# Fitting a nanobody to the mixed charges of Mhar_1586

This site on the UPF0201 protein Mhar_1586, from Methanotrichaceae, posed an awkward chemical problem. Arginines, glutamates and aromatic rings shared a few strands and loops, so a binder had to bury surface without stranding charges. All structures and binding effects here were inferred by computation, not observed.

Target: MIEVSLRAAVRPTESPEKVAGALEALFPGIEVDAEGGFISGRGGAASLAAFHRLLREQRILDTARSVMLQGVVADAVQFRLNKQAATVGRINFPPEEEPLGSIHVEIRGGPSLIDWLAPRTVDGKPIEEIELEDGDHV

Starting nanobody: QVQLQESGGGLVQAGGSLRLSCAASGTISSFDPMGWYRQAPGKEREFVATIDSEGGTNYADSVKGRFTISRDNAKNTVYLQMNSLKPEDTAVYYCAVLDYFSQRALYWGQGTQVTVSS

In silico complex, binder last:
């Protein structure tokens, strides 16, 4: 069972609606909530459909895989996404902490999650596309 | 398992300063904030300060301008510099690690006593 958690700070100079929109642009269908200077999001496998597609369209699978492997914590995968890029529907993995904060992502999805999101590639193309074994395929 | 080890508590006169330290052992997410809470006798544990993974800090109104939280990037260690101490700052101070996404405490230290005499 896939669980997606998002959280991003809303700095005083930022619009909460724009920050929520950034989350929704990369994870359509995510359920957002405003909380004390933050926007939080929760979703399931359906929230990852656009993100999964965008990783391939942008041809950033190798970068994504590297970031995700480095972000494994217990049974979750954690990573950051650039807020500005997200507002225009683009995925960017910032290499360092950003002054205005990033979108923080945590995904729980079992041992095959990273291979599903960001499989190994040859010349930028996936060697193998897999399917997840959870019940969210219907 | 994560264990938190506080140090630096003690007895100090009003107007004095103390610096608390808290070192985390084990693996914590680089996302998770660290912070300080305190509990005076007969009162509930209350928030003092947090520092998040991006360096953002938050303080209780009662300590703003007097206390400074900081962290050491390499050591999983958080510090609380306490200046201009007052008798009402007397409490057991607890280090905590919070879950970034839920904001609930994941781990607590055993606490260190701070006593401010008048």
């Amino acid at each position: 069972m896939i669980e997606v958690s998002l959280r991003a700070a809303v700095r005083p100079t930022e619009s909460p609606e724009k920050v929520a929109g950034a989350l929704e642009a990369l994870f359509p269908g995510i359920e957002v909530d405003a909380e004390g200077g933050f926007i939080s999001g929760r979703g399931g496998a359906a929230s990852l459909a656009a993100f999964h597609r965008l990783l391939r369209e942008q041809r950033i699978l190798d970068t994504a895989r590297s970031v995700m492997l480095q972000g494994v914590v217990a049974d979750a995968v954690q990573f950051r996404l650039n807020k500005q890029a997200a507002t225009v529907g683009r995925i960017n993995f910032p290499p360092e902490e950003e002054p205005l904060g990033s979108i923080h992502v945590e995904i729980r999805g079992g041992p095959s999650l990273i291979d599903w999101l960001a499989p190994r590639t040859v010349d930028g193309k996936p060697i193998e596309e897999i399917e997840l074994e959870d019940g969210d395929h219907v | 398992q994560v264990q938190l080890q506080e140090s630096g508590g003690g007895l100090v006169q009003a107007g004095g300063s103390l610096r608390l330290s808290c070192a985390a052992s084990g693996t914590i997410s680089s996302f998770d904030p660290m912070g300080w809470y305190r509990q005076a006798p007969g009162k509930e544990r209350e928030f003092v300060a947090t520092i998040d993974s991006e360096g953002g800090t938050n303080y209780a109104d009662s300590v703003k301008g007097r206390f400074t939280i900081s962290r050491d990037n390499a050591k999983n260690t958080v510090y609380l510099q306490m200046n201009s101490l007052k008798p009402e700052d007397t409490a057991v101070y607890y280090c905590a690690v919070l879950d970034y996404f839920s904001q609930r405490a994941l781990y607590w230290g055993q606490g260190t006593q701070v006593t401010v005499s008048s």

Numbering is sequential along each chain rather than by an antibody scheme. Every mutation was in the nanobody, and each mutant was compared with the reference, the best design up to that point.

## CDR3 on the strands and CDR2 beside the loops

As far as binding goes, S29→N in CDR1 with Y100→G, F101→I and Q103→L in CDR3 was predicted to be highly detrimental. N29 kept the hydrogen bond to target Q78, and L103 reached target F38. However, glycine lost the tyrosine's packing on target R7 and H104, isoleucine covered less strand than phenylalanine, and the pose shifted. Losing both rings was a plausible cause, though no mutation was isolated.

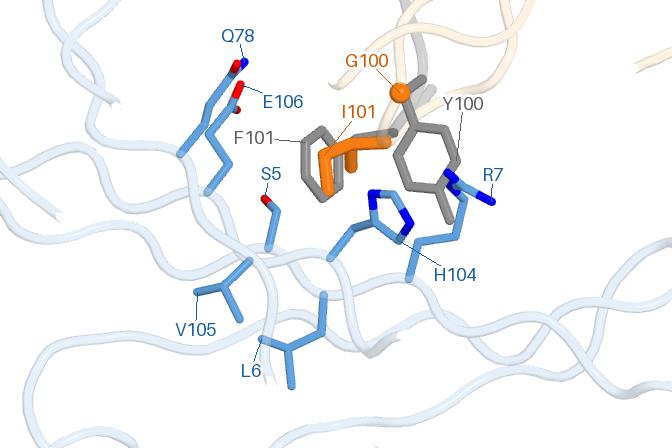
F101→I and Y100→G near target S5, R7, H104 and E106, with old side chains gray, new ones orange and target residues blue. Only one of the repeated predictions is pictured each time, with dashes for its possible hydrogen bonds; a bond that most other predictions lack is treated as absent in the text.

The CDR2 mutant G56→I was classed as affinity-enhancing in the prediction. Glycine had made no steady contact, whereas isoleucine packed against target R11 and F38. That nonpolar contact apparently outweighed binder E54 losing its salt bridge to R11. This became the reference.

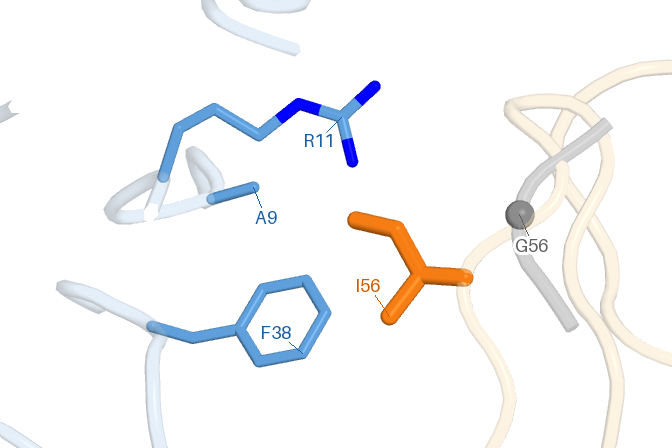
G56→I beside target A9, R11 and F38.

The computed verdict on Y100→E was affinity-reducing. Glutamate formed a salt bridge with target R7 and still hydrogen-bonded to H104, but lost the tyrosine's packing and backbone hydrogen bond with R7. In this setting, the charge pair seemed insufficient compensation.

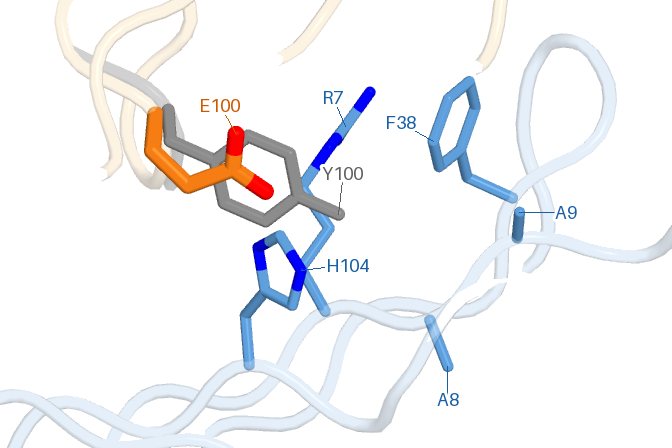
Y100→E with target R7 and H104.

With S53→Y in CDR2, the binder was expected to grip more loosely than the reference. Like serine, tyrosine only grazed target E97, while neighbouring E54 lost its hold on target S102 and H104. The ring may have displaced a useful neighbour.

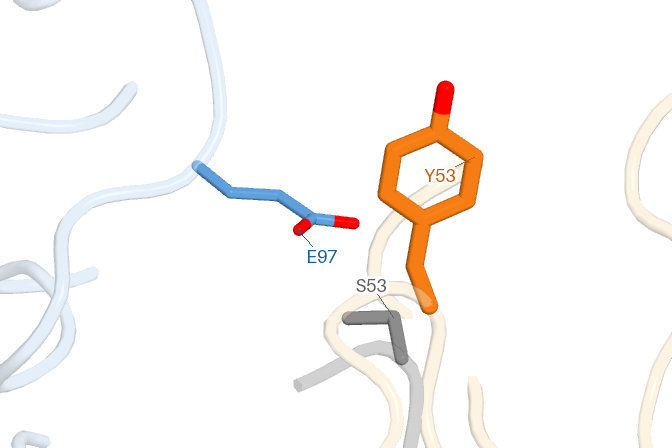
S53→Y near target E97.

## CDR1 and the flanking contacts

For binding, F31→Y in CDR1 was predicted to be strongly detrimental. Phenylalanine had nestled against target Q78, F79, R80 and H104; tyrosine retained only Q78 and R80. There was probably little room for the hydroxyl.

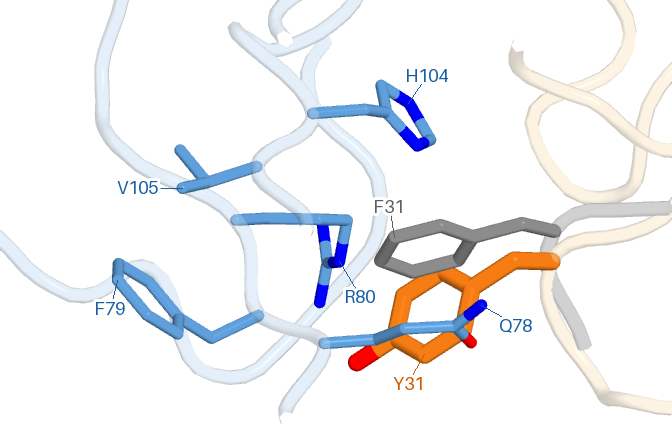
F31→Y among target Q78, F79, R80 and H104.

Modelling classified I56→V as affinity-reducing. One carbon shorter, valine lost target F38 and scarcely reached R11, suggesting that a branched hydrophobe also needed sufficient length here.

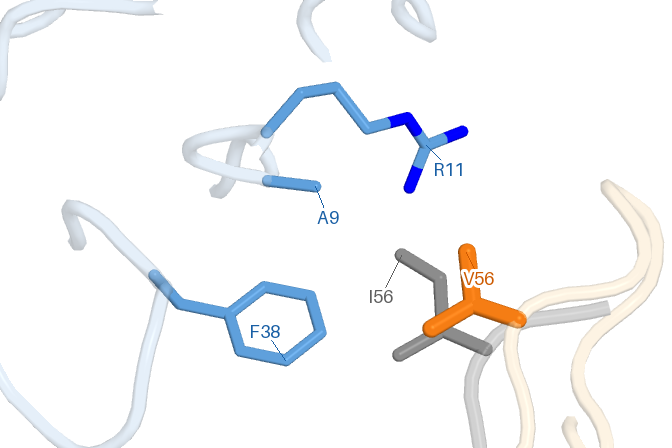
I56→V beside target A9, R11 and F38.

The prediction for P33→E in CDR1, I56→G, and Q103→R and A105→P in CDR3 was sharply reduced affinity. E33 gained a salt bridge with target R7, but R103 put a positive charge beside that same arginine, and glycine gave up the isoleucine's packing. Position 105 made no steady contact either way. Repulsion and lost packing could both have contributed.

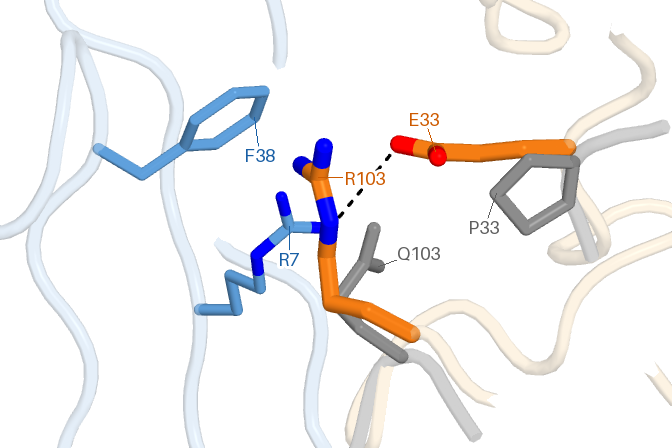
Q103→R and P33→E with target R7 and F38.

Once F31→Q was made, the modelled grip was much looser. Glutamine hydrogen-bonded to target H104 and the F79 backbone, but packed only on H104. Polar bonds apparently could not replace the ring's broad contact.

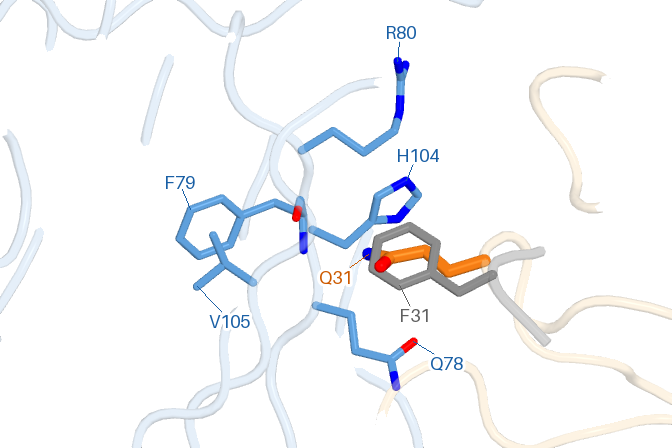
F31→Q among target Q78, F79, R80 and H104.

In binding terms, N58→D in CDR2 was predicted to be beneficial. Neither residue touched the target steadily, so the contacts did not explain the gain. D58 joined I56 in the reference.

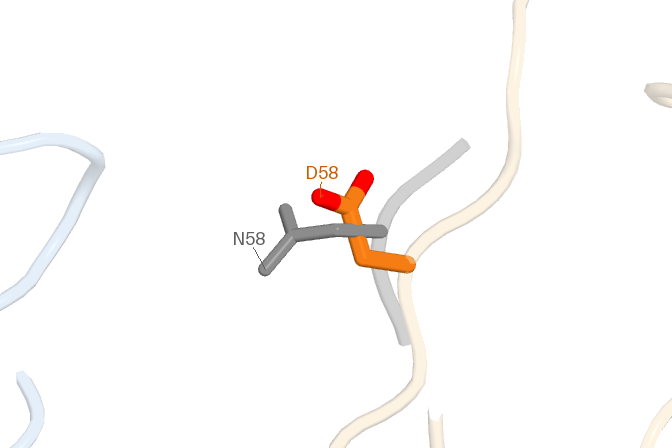
N58→D, with no target residue close enough to draw.

The F101→Q mutant was computed to be strongly affinity-reducing. Phenylalanine had lain across target S5, L6, R7, H104, V105 and E106, whereas glutamine left no reliable pose. The ring was probably an anchor on the strands.

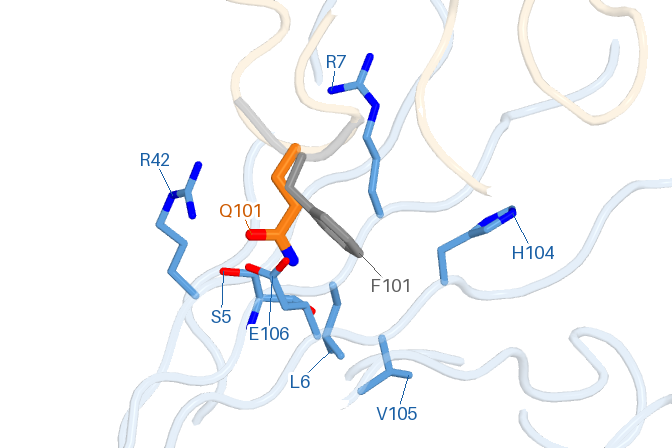
F101→Q overlaid on the earlier design's pose, near target S5, R7, H104 and E106.

## Around the CDR2 turn and across to CDR3

T57→P in CDR2 was marked as affinity-reducing by the prediction. Neither residue made steady contact, but binder E54 lost target G101, S102 and H104 while gaining E97. Proline's restricted backbone may have redirected the loop.

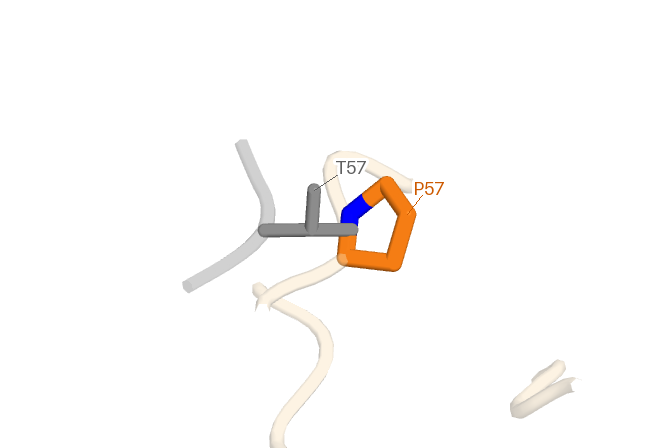
T57→P, with no target residue close enough to draw.

When S53→Y was repeated with D58 present, the binder was expected to hold far more loosely than the reference. Tyrosine now hydrogen-bonded to target E97 and H104, which serine had only brushed, but binder E54 lost its packing on G101 and H104. Again, the larger residue seemed to cost its neighbour.

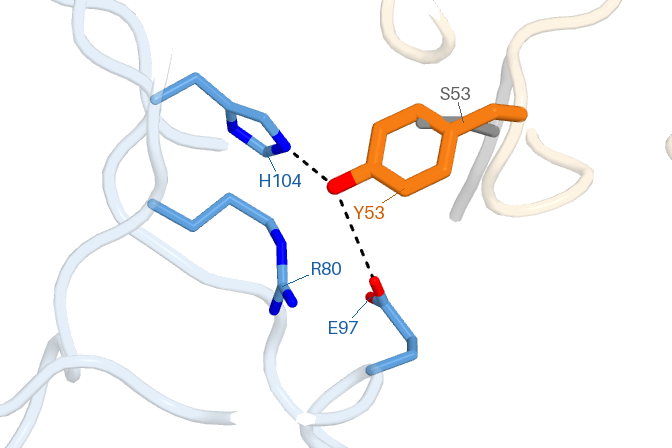
S53→Y with target R80, E97 and H104.

As for binding, S29→Q, F31→D, F101→Y and Q103→A together were predicted to be severely detrimental. No dependable pose emerged, so new contacts could not be read. Both phenylalanines had already proved sensitive, but the blame could not be divided.

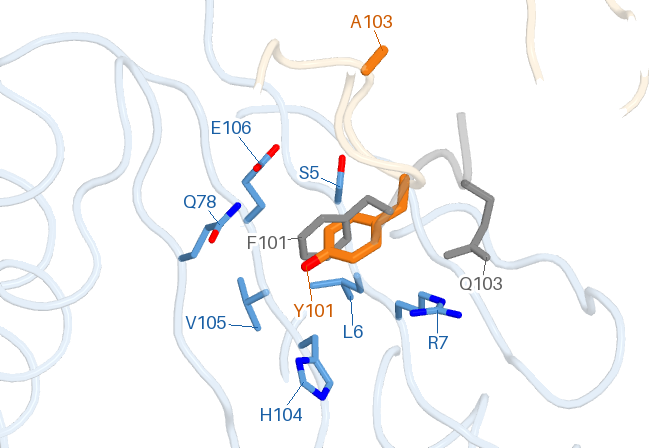
F101→Y and Q103→A near target S5, R7, H104 and E106.

E54→S in CDR2 fell into the affinity-reducing class in the model. Despite lying near the like-charged target E97, glutamate had packed on G101 and H104 and hydrogen-bonded to the S102 backbone. Serine held none of these, and binder I56 also lost its packing. Glutamate's reach may have steadied the whole loop.

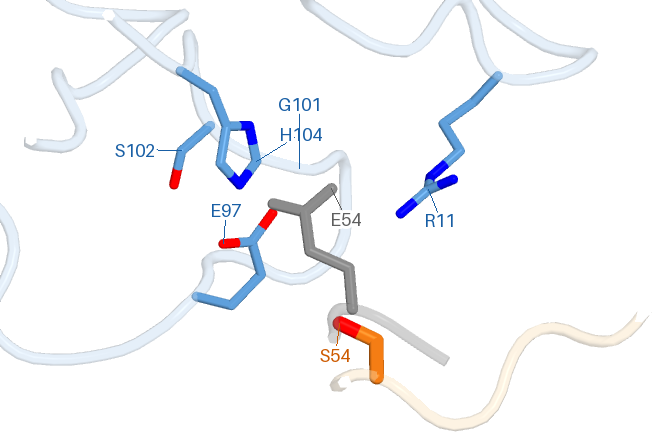
E54→S near target E97, G101, S102 and H104.

The computed verdict on P33→E, I56→A, Q103→R and CDR3's R104→K was lower affinity. E33 paired with target R7, but R103 again crowded it with positive charge. Alanine kept target F38 and lost R11, while binder position 104 stayed out of steady contact. These costs plausibly outweighed the salt bridge.

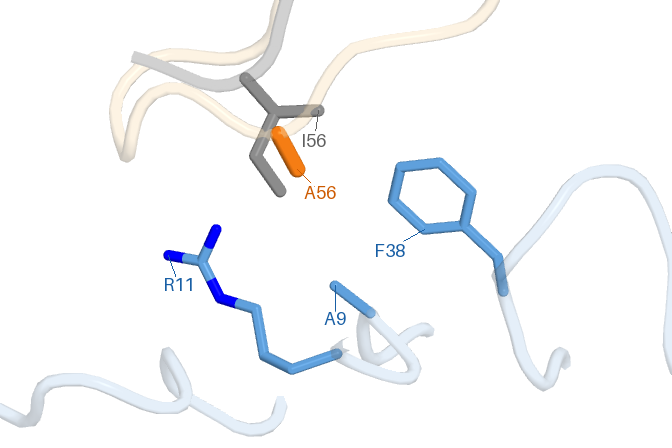
I56→A beside target A9, R11 and F38.

## The surroundings of target R7

With P33→E alone, the predicted grip was looser than the reference's. Like proline, glutamate made no steady contact this time, and binder I56 lost target F38. The charge had apparently disturbed the fit without finding a partner.

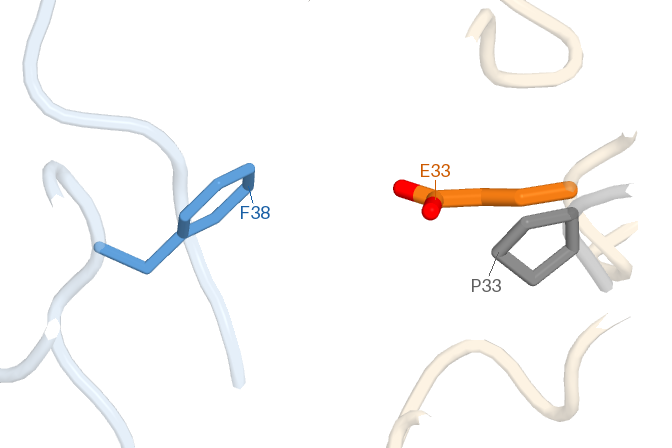
P33→E near target F38.

For binding the target, P33→E, S53→Y, T57→P and Y100→E together were predicted to be beneficial, although each had lost ground alone. E33 formed the salt bridge with target R7, while E100 packed on R7 and H104 and hydrogen-bonded to H104. Y53 packed on target E97, and P57 brushed R11 and F38. Binder E54 gained hydrogen bonds to target S102 and the E98 backbone, though binder S29 lost its bond to Q78. The mutations seemed to accommodate one another, and all four entered the reference.

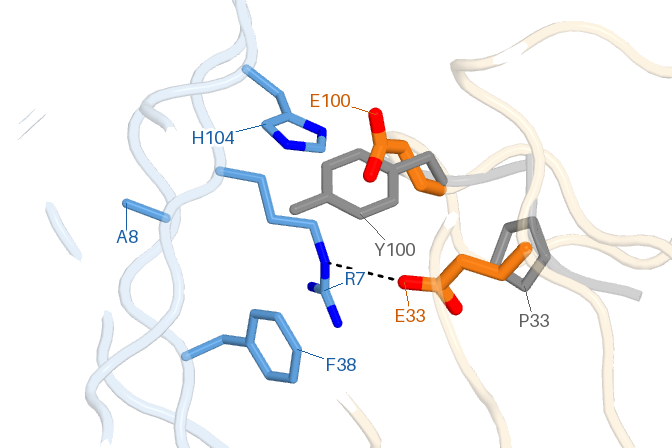
Y100→E and P33→E with target R7, F38 and H104.

The reversion E100→Y was classed as affinity-reducing in the prediction. Tyrosine still packed on target R7 and H104 but lacked the hydrogen bond to H104. Binder E33 also lost its salt bridge, and I56 lost target A9 and F38. Glutamate's advantage here thus appeared to depend on the accompanying mutations.

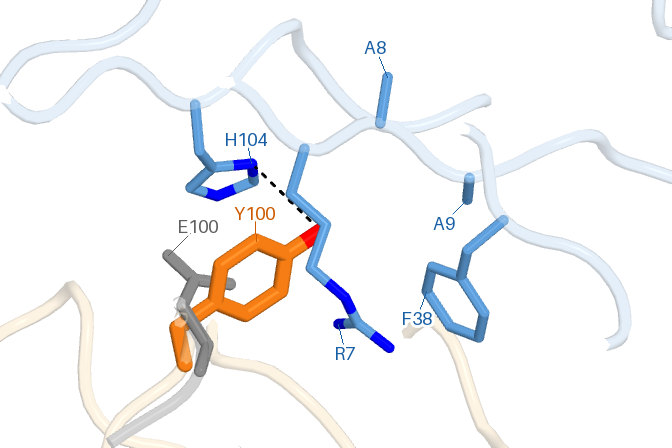
E100→Y with target R7, A9, F38 and H104.

## What the predictions favor

The best design carried P33→E, S53→Y, G56→I, T57→P, N58→D and Y100→E. Its modelled interface was confident, and its predicted binding was far better than the start's.

Final nanobody: QVQLQESGGGLVQAGGSLRLSCAASGTISSFDEMGWYRQAPGKEREFVATIDYEGIPDYADSVKGRFTISRDNAKNTVYLQMNSLKPEDTAVYYCAVLDEFSQRALYWGQGTQVTVSS

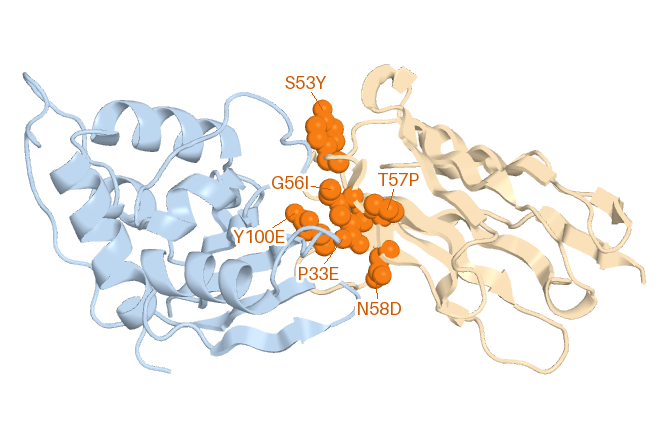
The final complex, with the target pale blue, the binder pale orange and side chains that differ from the start as orange spheres.

The predictions favored two phenylalanines on the target's strands: binder F31 against Q78, F79, R80 and H104, and binder F101 across S5 and H104 to E106. In CDR2, they favored isoleucine at 56, long enough to span target R11 and F38, and glutamate at 54, which ultimately paired with target R80 and hydrogen-bonded into the loop around S102. Aspartate was preferred at 58, where it finally rested against target G36 and F38.

Around target R7, the models favored binder E33 and E100, but as a package with Y53 and P57, since each was unfavorable when introduced alone. They argued against polar replacements for either phenylalanine, even tyrosine at 31, and against shortening 54 or 56. Arginine at 103, beside target R7, also looked worth avoiding, although it was tested only alongside other mutations.